# Minibinder variants against a Eubacteriales leucine-rich repeat protein

A loop tryptophan stands out among the aromatic and charged residues of this site on a leucine-rich repeat domain-containing protein from Eubacteriales. A 74-residue minibinder meets the site with two helices. All structures and outcomes here are computer predictions, reflecting how a model judges the interface, and none is measured.

Target sequence: MRKIICIQISILLLFCGCTQKETTKQDFEYYKTSGYNYTLKDGKAVLIEKTVNKDDVIVILPDEIDGYPVIGIGRYHYTFIYGETTRGMFENNESIKTVVLPSKLKMIDSQVFNWSSIQCIEFPNTLCNVEQFALSSCAYLTDVKFGEGLKTISMGMFSHCTALGEISLPKSIEKIASYAFEGCESLEKIVIYNNCVEIDDTAFEGCDKLTIYGIKGSYAEQYANEHNIPFMEIKE

Starting binder: MTEEEVEELREAFKEAFEAAQDEVSFQSMKILAENPGSEEIMEALAELQRDFQKAMYNLRRAATAFLDELEEAA

A model of the two together, with the target as the first chain:
């Protein structure tokens, strides 16, 4: 018999990574609309659930909802046999191929696209926080374009994106966290423009085809040499 | 097996994997609520999440490969 202790922990799942402040239970209550459910914090909305047209292939997320700017994509509450938990907004979505993100988006919560069929995504310049495993196991993801606001490729962010063949990281990326590209079996090329990027030892576990493209003398070159990954110089 | 039987089995595996994800999420949230502000617990749960995602990936890939073989044989 499994030991189950039922506790409400939704506080941790609504957090915007651009702020560190703990939220109250009222901040985790959600608002319903005809198309999206959302939570509200300080006059800014986090979309948590798409309630209609769940089979859409192209999803265009609104810049505003009920007059509030949309700054996040989060997780919705889900009741199961032992209590309440959460699921990412597009977690396990087998229909989506592309999403147009809100123009003022600041955060994507954990596992929001975990196990989705997404093929391409472009991050706006305002995006500064992508939580762990946000795009993990996106088996069809081939095209990722970054804005200039993101500083970290978070833990497991692209773990097992097995169709991802190449990716370019802008200068704003200062850290590639543990398992960030674990199991990207098709990844042949990563371009790293930041001279001083910190790269976790496990970041490229299972990337057997990878060549790191970076600046001569950079931390990326040192990392490649230490891990016996081929390195190709790019011009600053 | 018929194509319909394979598809029913595929849905059953999907439901089982989603239930496992729900259980791990529930237990993690519960542990955090019982231990607010503990950096040691947060680190342990991050490691659990990494290990779980890796195990789930392997299981779901294996199940998909098996089901694809059954479908081709049908």

At the start, binder helix 1 lies along target Tyr78 to Glu94, while helix 2 covers target Trp115, Phe133, Met155 and Tyr179. Every mutation is in the binder, and each variant is built on and compared with the incumbent, the best design so far.

## Glu23 to Val, Ala46 to Leu, Arg60 to Asn

Following Glu23 to Val, Ala46 to Leu and Arg60 to Asn, predicted affinity falls far below that of the starting design. Originally, Glu23 grazes target Phe80 and Tyr82, Ala46 rests on target Met155, and Arg60 lies against target Trp115 while hydrogen bonding to Asn92. Asparagine may be too short for that double role, or leucine too bulky, but the variant cannot be placed reliably and the causes remain entangled. The starting design stays the incumbent.

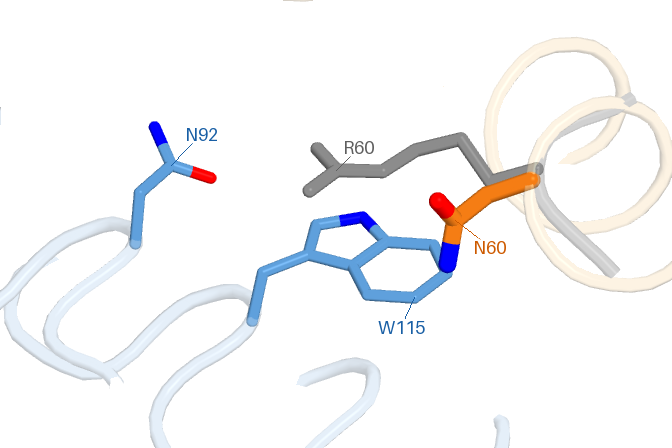
Arg60 to Asn is overlaid on the earlier pose, with the old side chain gray, the new one orange, and target Asn92 and Trp115 blue. Each close-up shows one of several predicted models, with close polar atoms joined by dashes; some don't hold up in repeat predictions, and the text doesn't count them.

## Asp22 to Leu, Ile31 to Phe, Arg60 to Asp

The variant carrying Asp22 to Leu, Ile31 to Phe and Arg60 to Asp is predicted to bind far more loosely, and is set aside. No dependable arrangement of the complex emerges. Leucine cannot replace the salt bridge from Asp22 to target Arg87, and aspartate lacks the long, cationic side chain that Arg60 lays on target Trp115. Either loss could matter, whereas Ile31 has no stable contact to lose.

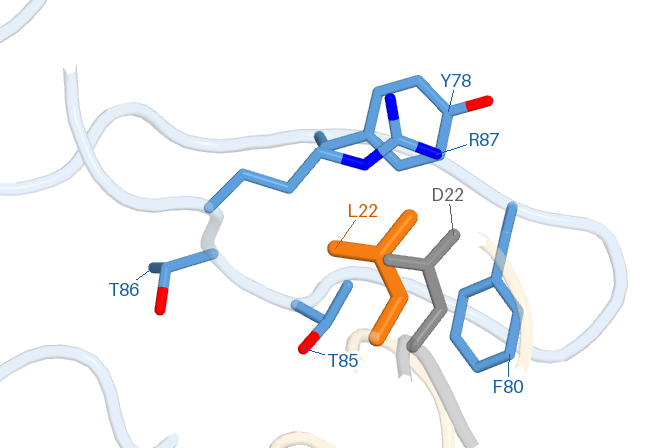
Asp22 to Leu is overlaid on the earlier pose beside target Tyr78, Phe80, Thr85 and Arg87.

## Arg50 to His

With Arg50 to His, the modelled association improves greatly. Arginine lies against target Phe133, Met155 and Tyr179; histidine keeps the latter two and hydrogen bonds to target Glu182. A compact ring with a polar edge plausibly suits this greasy patch bordered by an acid. The binder also shifts, so its Glu18 forms a salt bridge with target Arg87 and its Asp22 loses packing against target Tyr78, Phe80 and Thr85. His50 is carried forward.

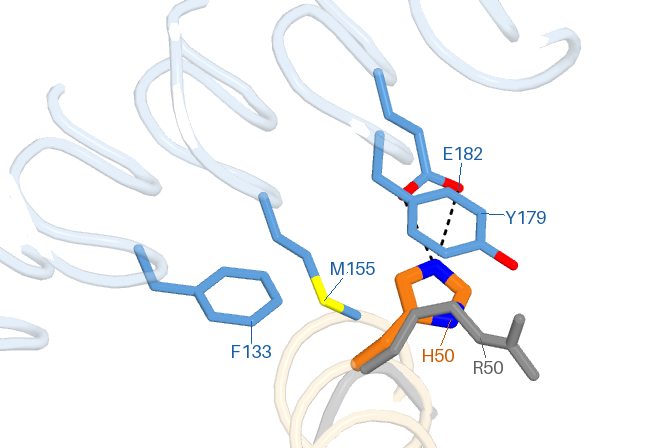
Arg50 to His is shown with target Phe133, Met155, Tyr179 and Glu182.

## Met29 to His, Ala33 to Met, Ala46 to Val

Introduced together, Met29 to His, Ala33 to Met and Ala46 to Val are a predicted setback for binding. In the incumbent, Met29 only brushes target Ser10 and Ala33 has no regular partner. In the shifted complex, His29 meets target Ile9, Met33 meets target Thr24, and Val46 retains alanine's contact with target Met155. These contacts do not explain the decline, and the mutations are dropped.

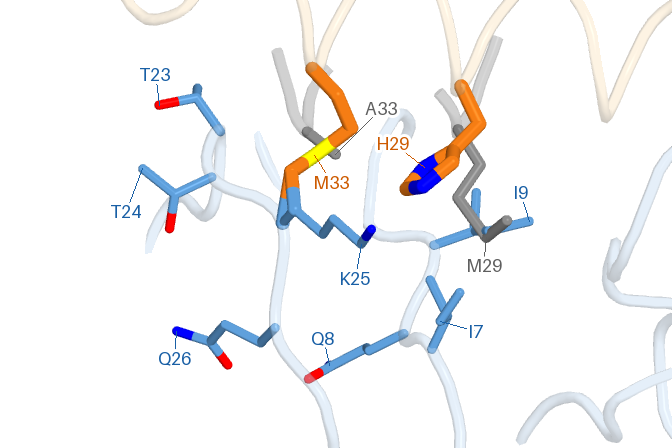
Met29 to His and Ala33 to Met appear with target Ile7 to Ile9 and Thr23 to Gln26.

## Pro36 to Tyr

For binding to the target, Pro36 to Tyr is predicted to be detrimental. Neither residue makes lasting contact from this binder loop. Proline restricts the backbone, so its removal may alter how the helices sit. The binder does move, gaining a hydrogen bond from its Glu47 to target Tyr179 but losing the bridge from its Glu18 to target Arg87. Pro36 stays.

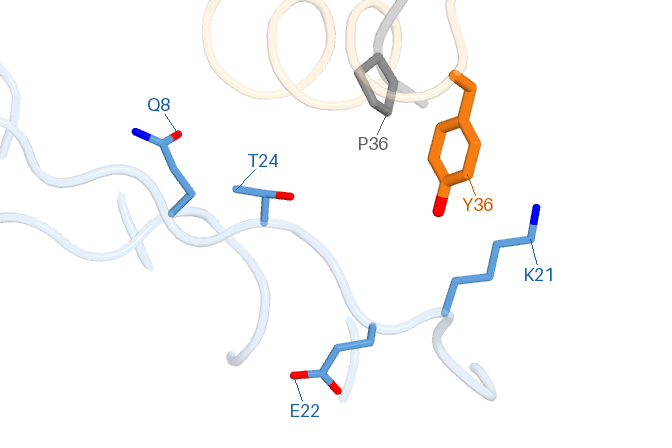
Pro36 to Tyr is shown with target Gln8, Lys21, Glu22 and Thr24.

## Phe26 to Ile, Leu32 to Arg, Met42 to Arg

After Phe26 to Ile, Leu32 to Arg and Met42 to Arg, computed affinity drops sharply. Phe26 touches target Glu84, and Ile26, in a shifted pose, also reaches target Phe80, Gly83 and Thr85. Binder positions 32 and 42 have no steady target partners before or after. The contacts leave the drop unexplained, though replacing hydrophobic residues with charges might disturb the binder's own packing. The incumbent stands.

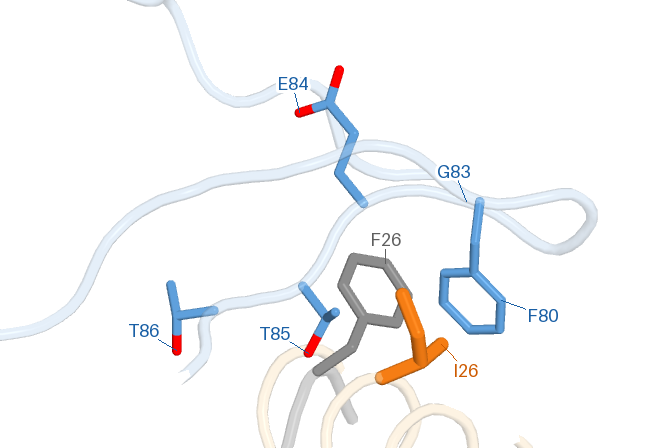
Phe26 to Ile appears with target Phe80, Gly83, Glu84 and Thr85.

## Gln53 to Asn

The Gln53 to Asn variant is expected to bind more tightly than the incumbent. Glutamine hydrogen bonds to target Gln111 and Asn114 and leans on Phe133, while asparagine only skims target Gln111, Phe133 and Ser136. Reduced contact does not itself explain a gain; perhaps the shorter amide fits with less strain. Asn53 joins His50 in the incumbent.

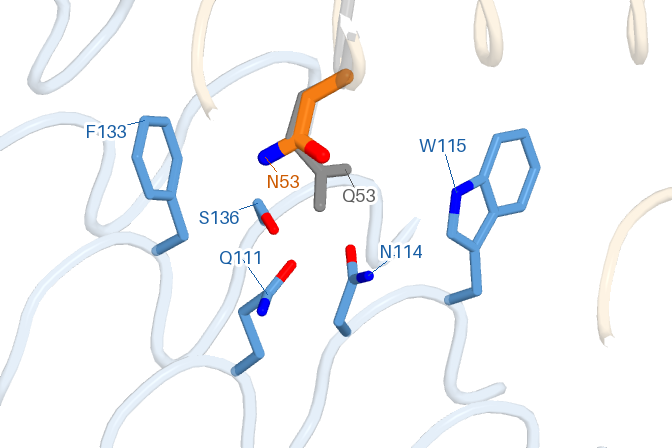
Gln53 to Asn is shown with target Gln111, Asn114, Phe133 and Ser136.

## His50 to Met, Asn53 to Tyr, Arg60 to Glu

With His50 to Met, Asn53 to Tyr and Arg60 to Glu, the predicted association deteriorates severely, and the binder's placement becomes uncertain. Methionine cannot supply histidine's hydrogen bond to target Glu182, tyrosine may crowd target Phe133, and glutamate reverses the charge beside target Asn92 and Trp115. Any of these could contribute, and none is kept.

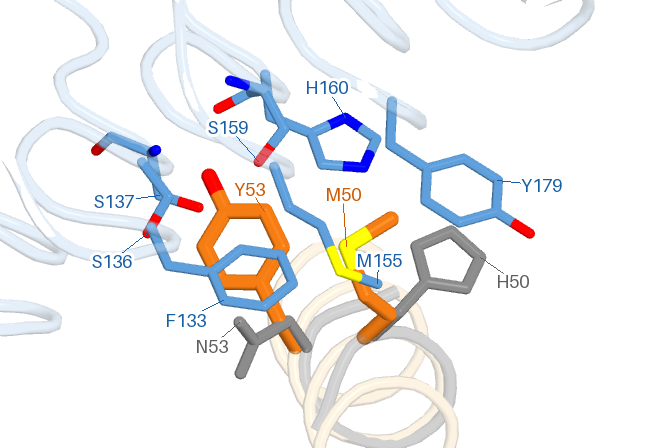
His50 to Met and Asn53 to Tyr are overlaid on the earlier pose near target Phe133, Ser136, Met155 and Tyr179.

## Met56 to Asp

Introduced alone, Met56 to Asp is a neutral change for predicted binding. A glancing contact with target Trp115 becomes a hydrogen bond. As the binder shifts, helix 1 gains contacts with target Phe80 and Thr85, but its Ser25 loses a hydrogen bond to target Gln111. The cost of stripping water from a carboxylate may offset the gains. Met56 stays.

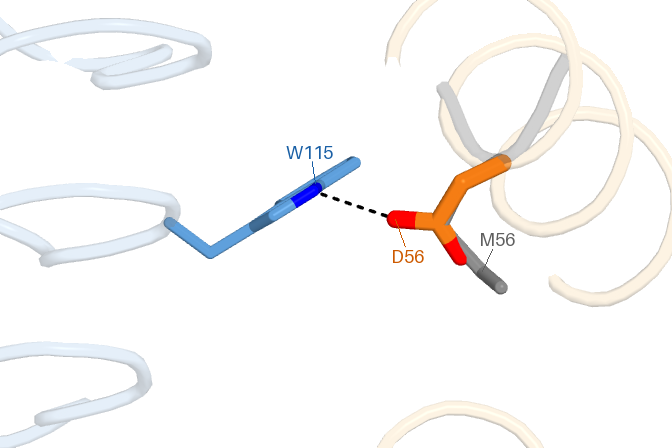
Met56 to Asp is shown beside target Trp115, with the old binder overlaid on the new pose.

## Tyr57 to Gln

For modelled binding, Tyr57 to Gln is detrimental. Both side chains lie against target Trp115 and His160, but a flexible amide probably covers those rings less well than another aromatic does. Elsewhere, binder Phe26 trades target Glu84 for Phe80, and binder Met29 leaves target His77. The incumbent keeps Tyr57.

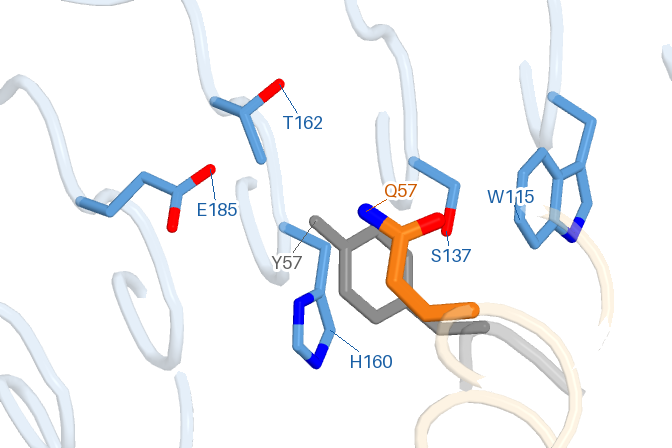
Tyr57 to Gln appears with target Trp115, His160, Thr162 and Glu185.

## Glu23 to Leu, Phe26 to His, Tyr57 to Phe

Following Glu23 to Leu, Phe26 to His and Tyr57 to Phe, predicted affinity increases. Leu23 settles against target Tyr82, where glutamate has no stable contact. Phe26 rests only on target Glu84, whereas His26 nestles against target Phe80, Tyr82 and Gly83 and hydrogen bonds to the backbone of Tyr82 and Glu84. Phe57 retains target Trp115 and His160 and adds Thr162.

The pose shifts too, bringing binder Asp22 onto target Tyr78 and Phe80 while binder Glu18 loses its salt bridge. Histidine's ring nitrogens seem well suited to exposed backbone, but no single mutation can take the credit. All three are carried forward.

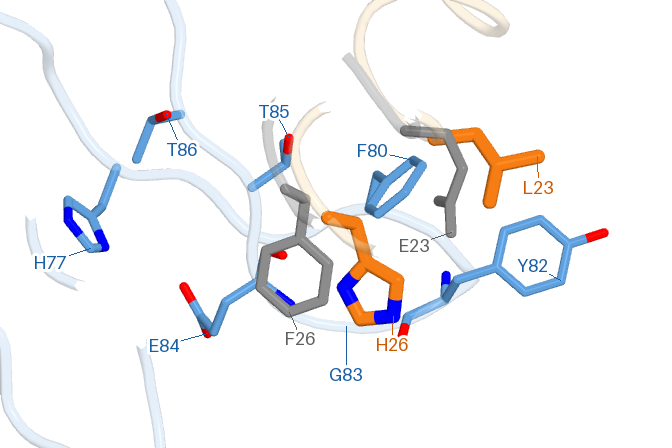
Phe26 to His and Glu23 to Leu are shown with target Phe80, Tyr82, Gly83 and Glu84.

## Leu23 to Ser

The Leu23 to Ser variant is predicted to bind about as tightly as the incumbent. Serine only brushes target Phe80 and Tyr82, and binder His26 also loses its packing on Tyr82. New hydrogen bonds, from binder Gln21 to target Glu91 and binder Arg60 to target Asn92, may compensate. Leu23 seems dispensable but is retained.

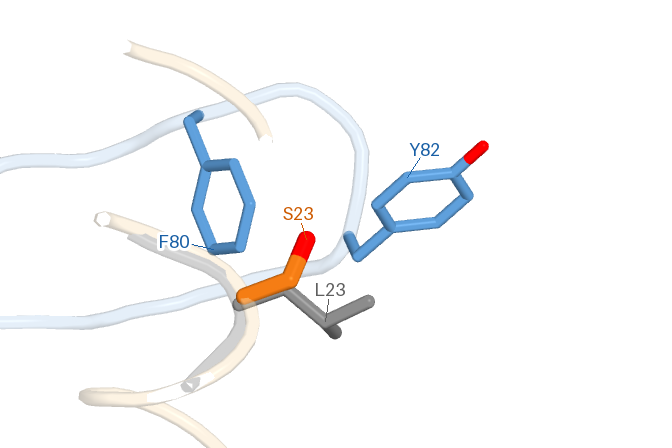
Leu23 to Ser appears beside target Phe80 and Tyr82.

## Leu32 to Thr, His50 to Ser, Arg61 to Tyr

With Leu32 to Thr, His50 to Ser and Arg61 to Tyr, the computed association weakens greatly, leaving no trustworthy pose. Serine is probably too small to cover target Phe133 and Tyr179 and reach Glu182 as histidine does. Tyrosine cannot form Arg61's salt bridge with target Glu185, while Leu32 has no regular target partner. The effects cannot be separated, and the incumbent stands.

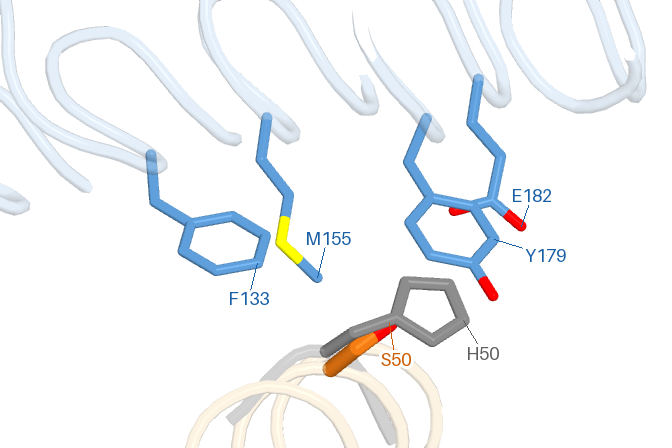
His50 to Ser is overlaid on the earlier pose with target Phe133, Met155, Tyr179 and Glu182.

## Ala33 to Gln

For predicted binding, Ala33 to Gln is neutral. Alanine makes no lasting contact, while the longer glutamine reaches target Ile11; meanwhile, binder Asp22 loses its hydrogen bond to target Tyr78. The changes may cancel, or each may matter little. Ala33 stays.

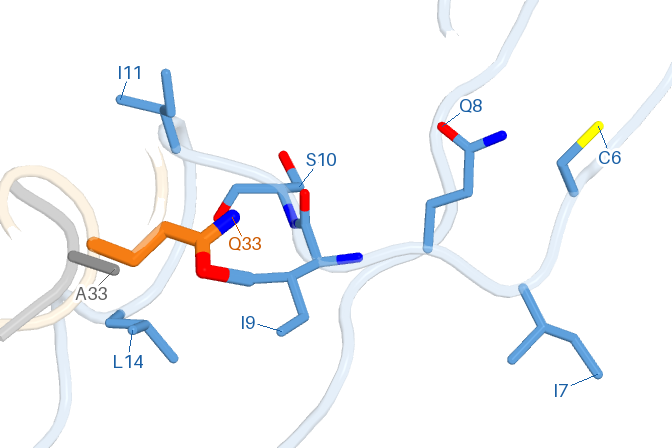
Ala33 to Gln is shown with target Cys6 to Ile11 and Leu14.

## Ala19 to Leu, His26 to Asn, Ala74 to Leu

After Ala19 to Leu, His26 to Asn and Ala74 to Leu, predicted affinity is roughly maintained. In a shifted pose, Leu19 lies against target Phe80 and Tyr82, where alanine merely grazes Phe80. Asn26 gives up target Tyr82 and Gly83 but keeps Phe80 and the hydrogen bond to the Glu84 backbone, adding a backbone hydrogen bond with Thr85. Binder position 74 remains without a steady partner. Leucine's added packing may balance the lost ring, and the incumbent is unchanged.

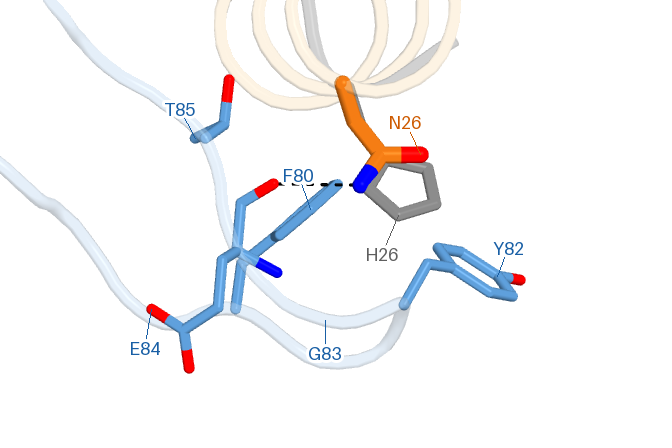
His26 to Asn appears with target Phe80, Tyr82, Gly83, Glu84 and Thr85.

## The resulting design and the target's preferences

The best design overall carries Glu23 to Leu, Phe26 to His, Arg50 to His, Gln53 to Asn and Tyr57 to Phe. Its predicted binding is far better than the start's, and its interface is modelled with confidence.

Final binder: MTEEEVEELREAFKEAFEAAQDLVSHQSMKILAENPGSEEIMEALAELQHDFNKAMFNLRRAATAFLDELEEAA

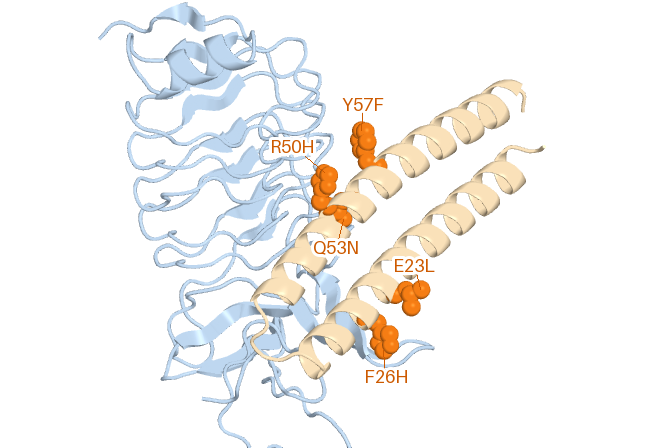
The whole final complex shows the target in pale blue, the binder in pale orange, and side chains that differ from the start as orange spheres.

On binder helix 2, the predictions favor histidine at 50 against target Phe133, Tyr179 and Glu182, a short amide at 53, and an aromatic ring at 57 against target Trp115 and His160. Single mutations support each preference. Binder Arg60 on target Trp115 and binder Arg61 opposite target Glu185 also look worth keeping, though they are only ever replaced alongside other mutations.

On helix 1, where the evidence comes largely from combined mutations, the predictions favor an acid at 22 facing target Arg87, and a side chain at 26, such as histidine or asparagine, that can hydrogen bond to the target backbone around Glu84. Binder positions 23, 33 and 56 each tolerate a polar substitution.

The predictions argue against tyrosine in place of binder Pro36 and, less certainly, against enlarging Ala46 or placing polar or charged residues at 32 and 42. Extra contacts alone are a poor guide, since several variants gain them with no improvement in predicted binding.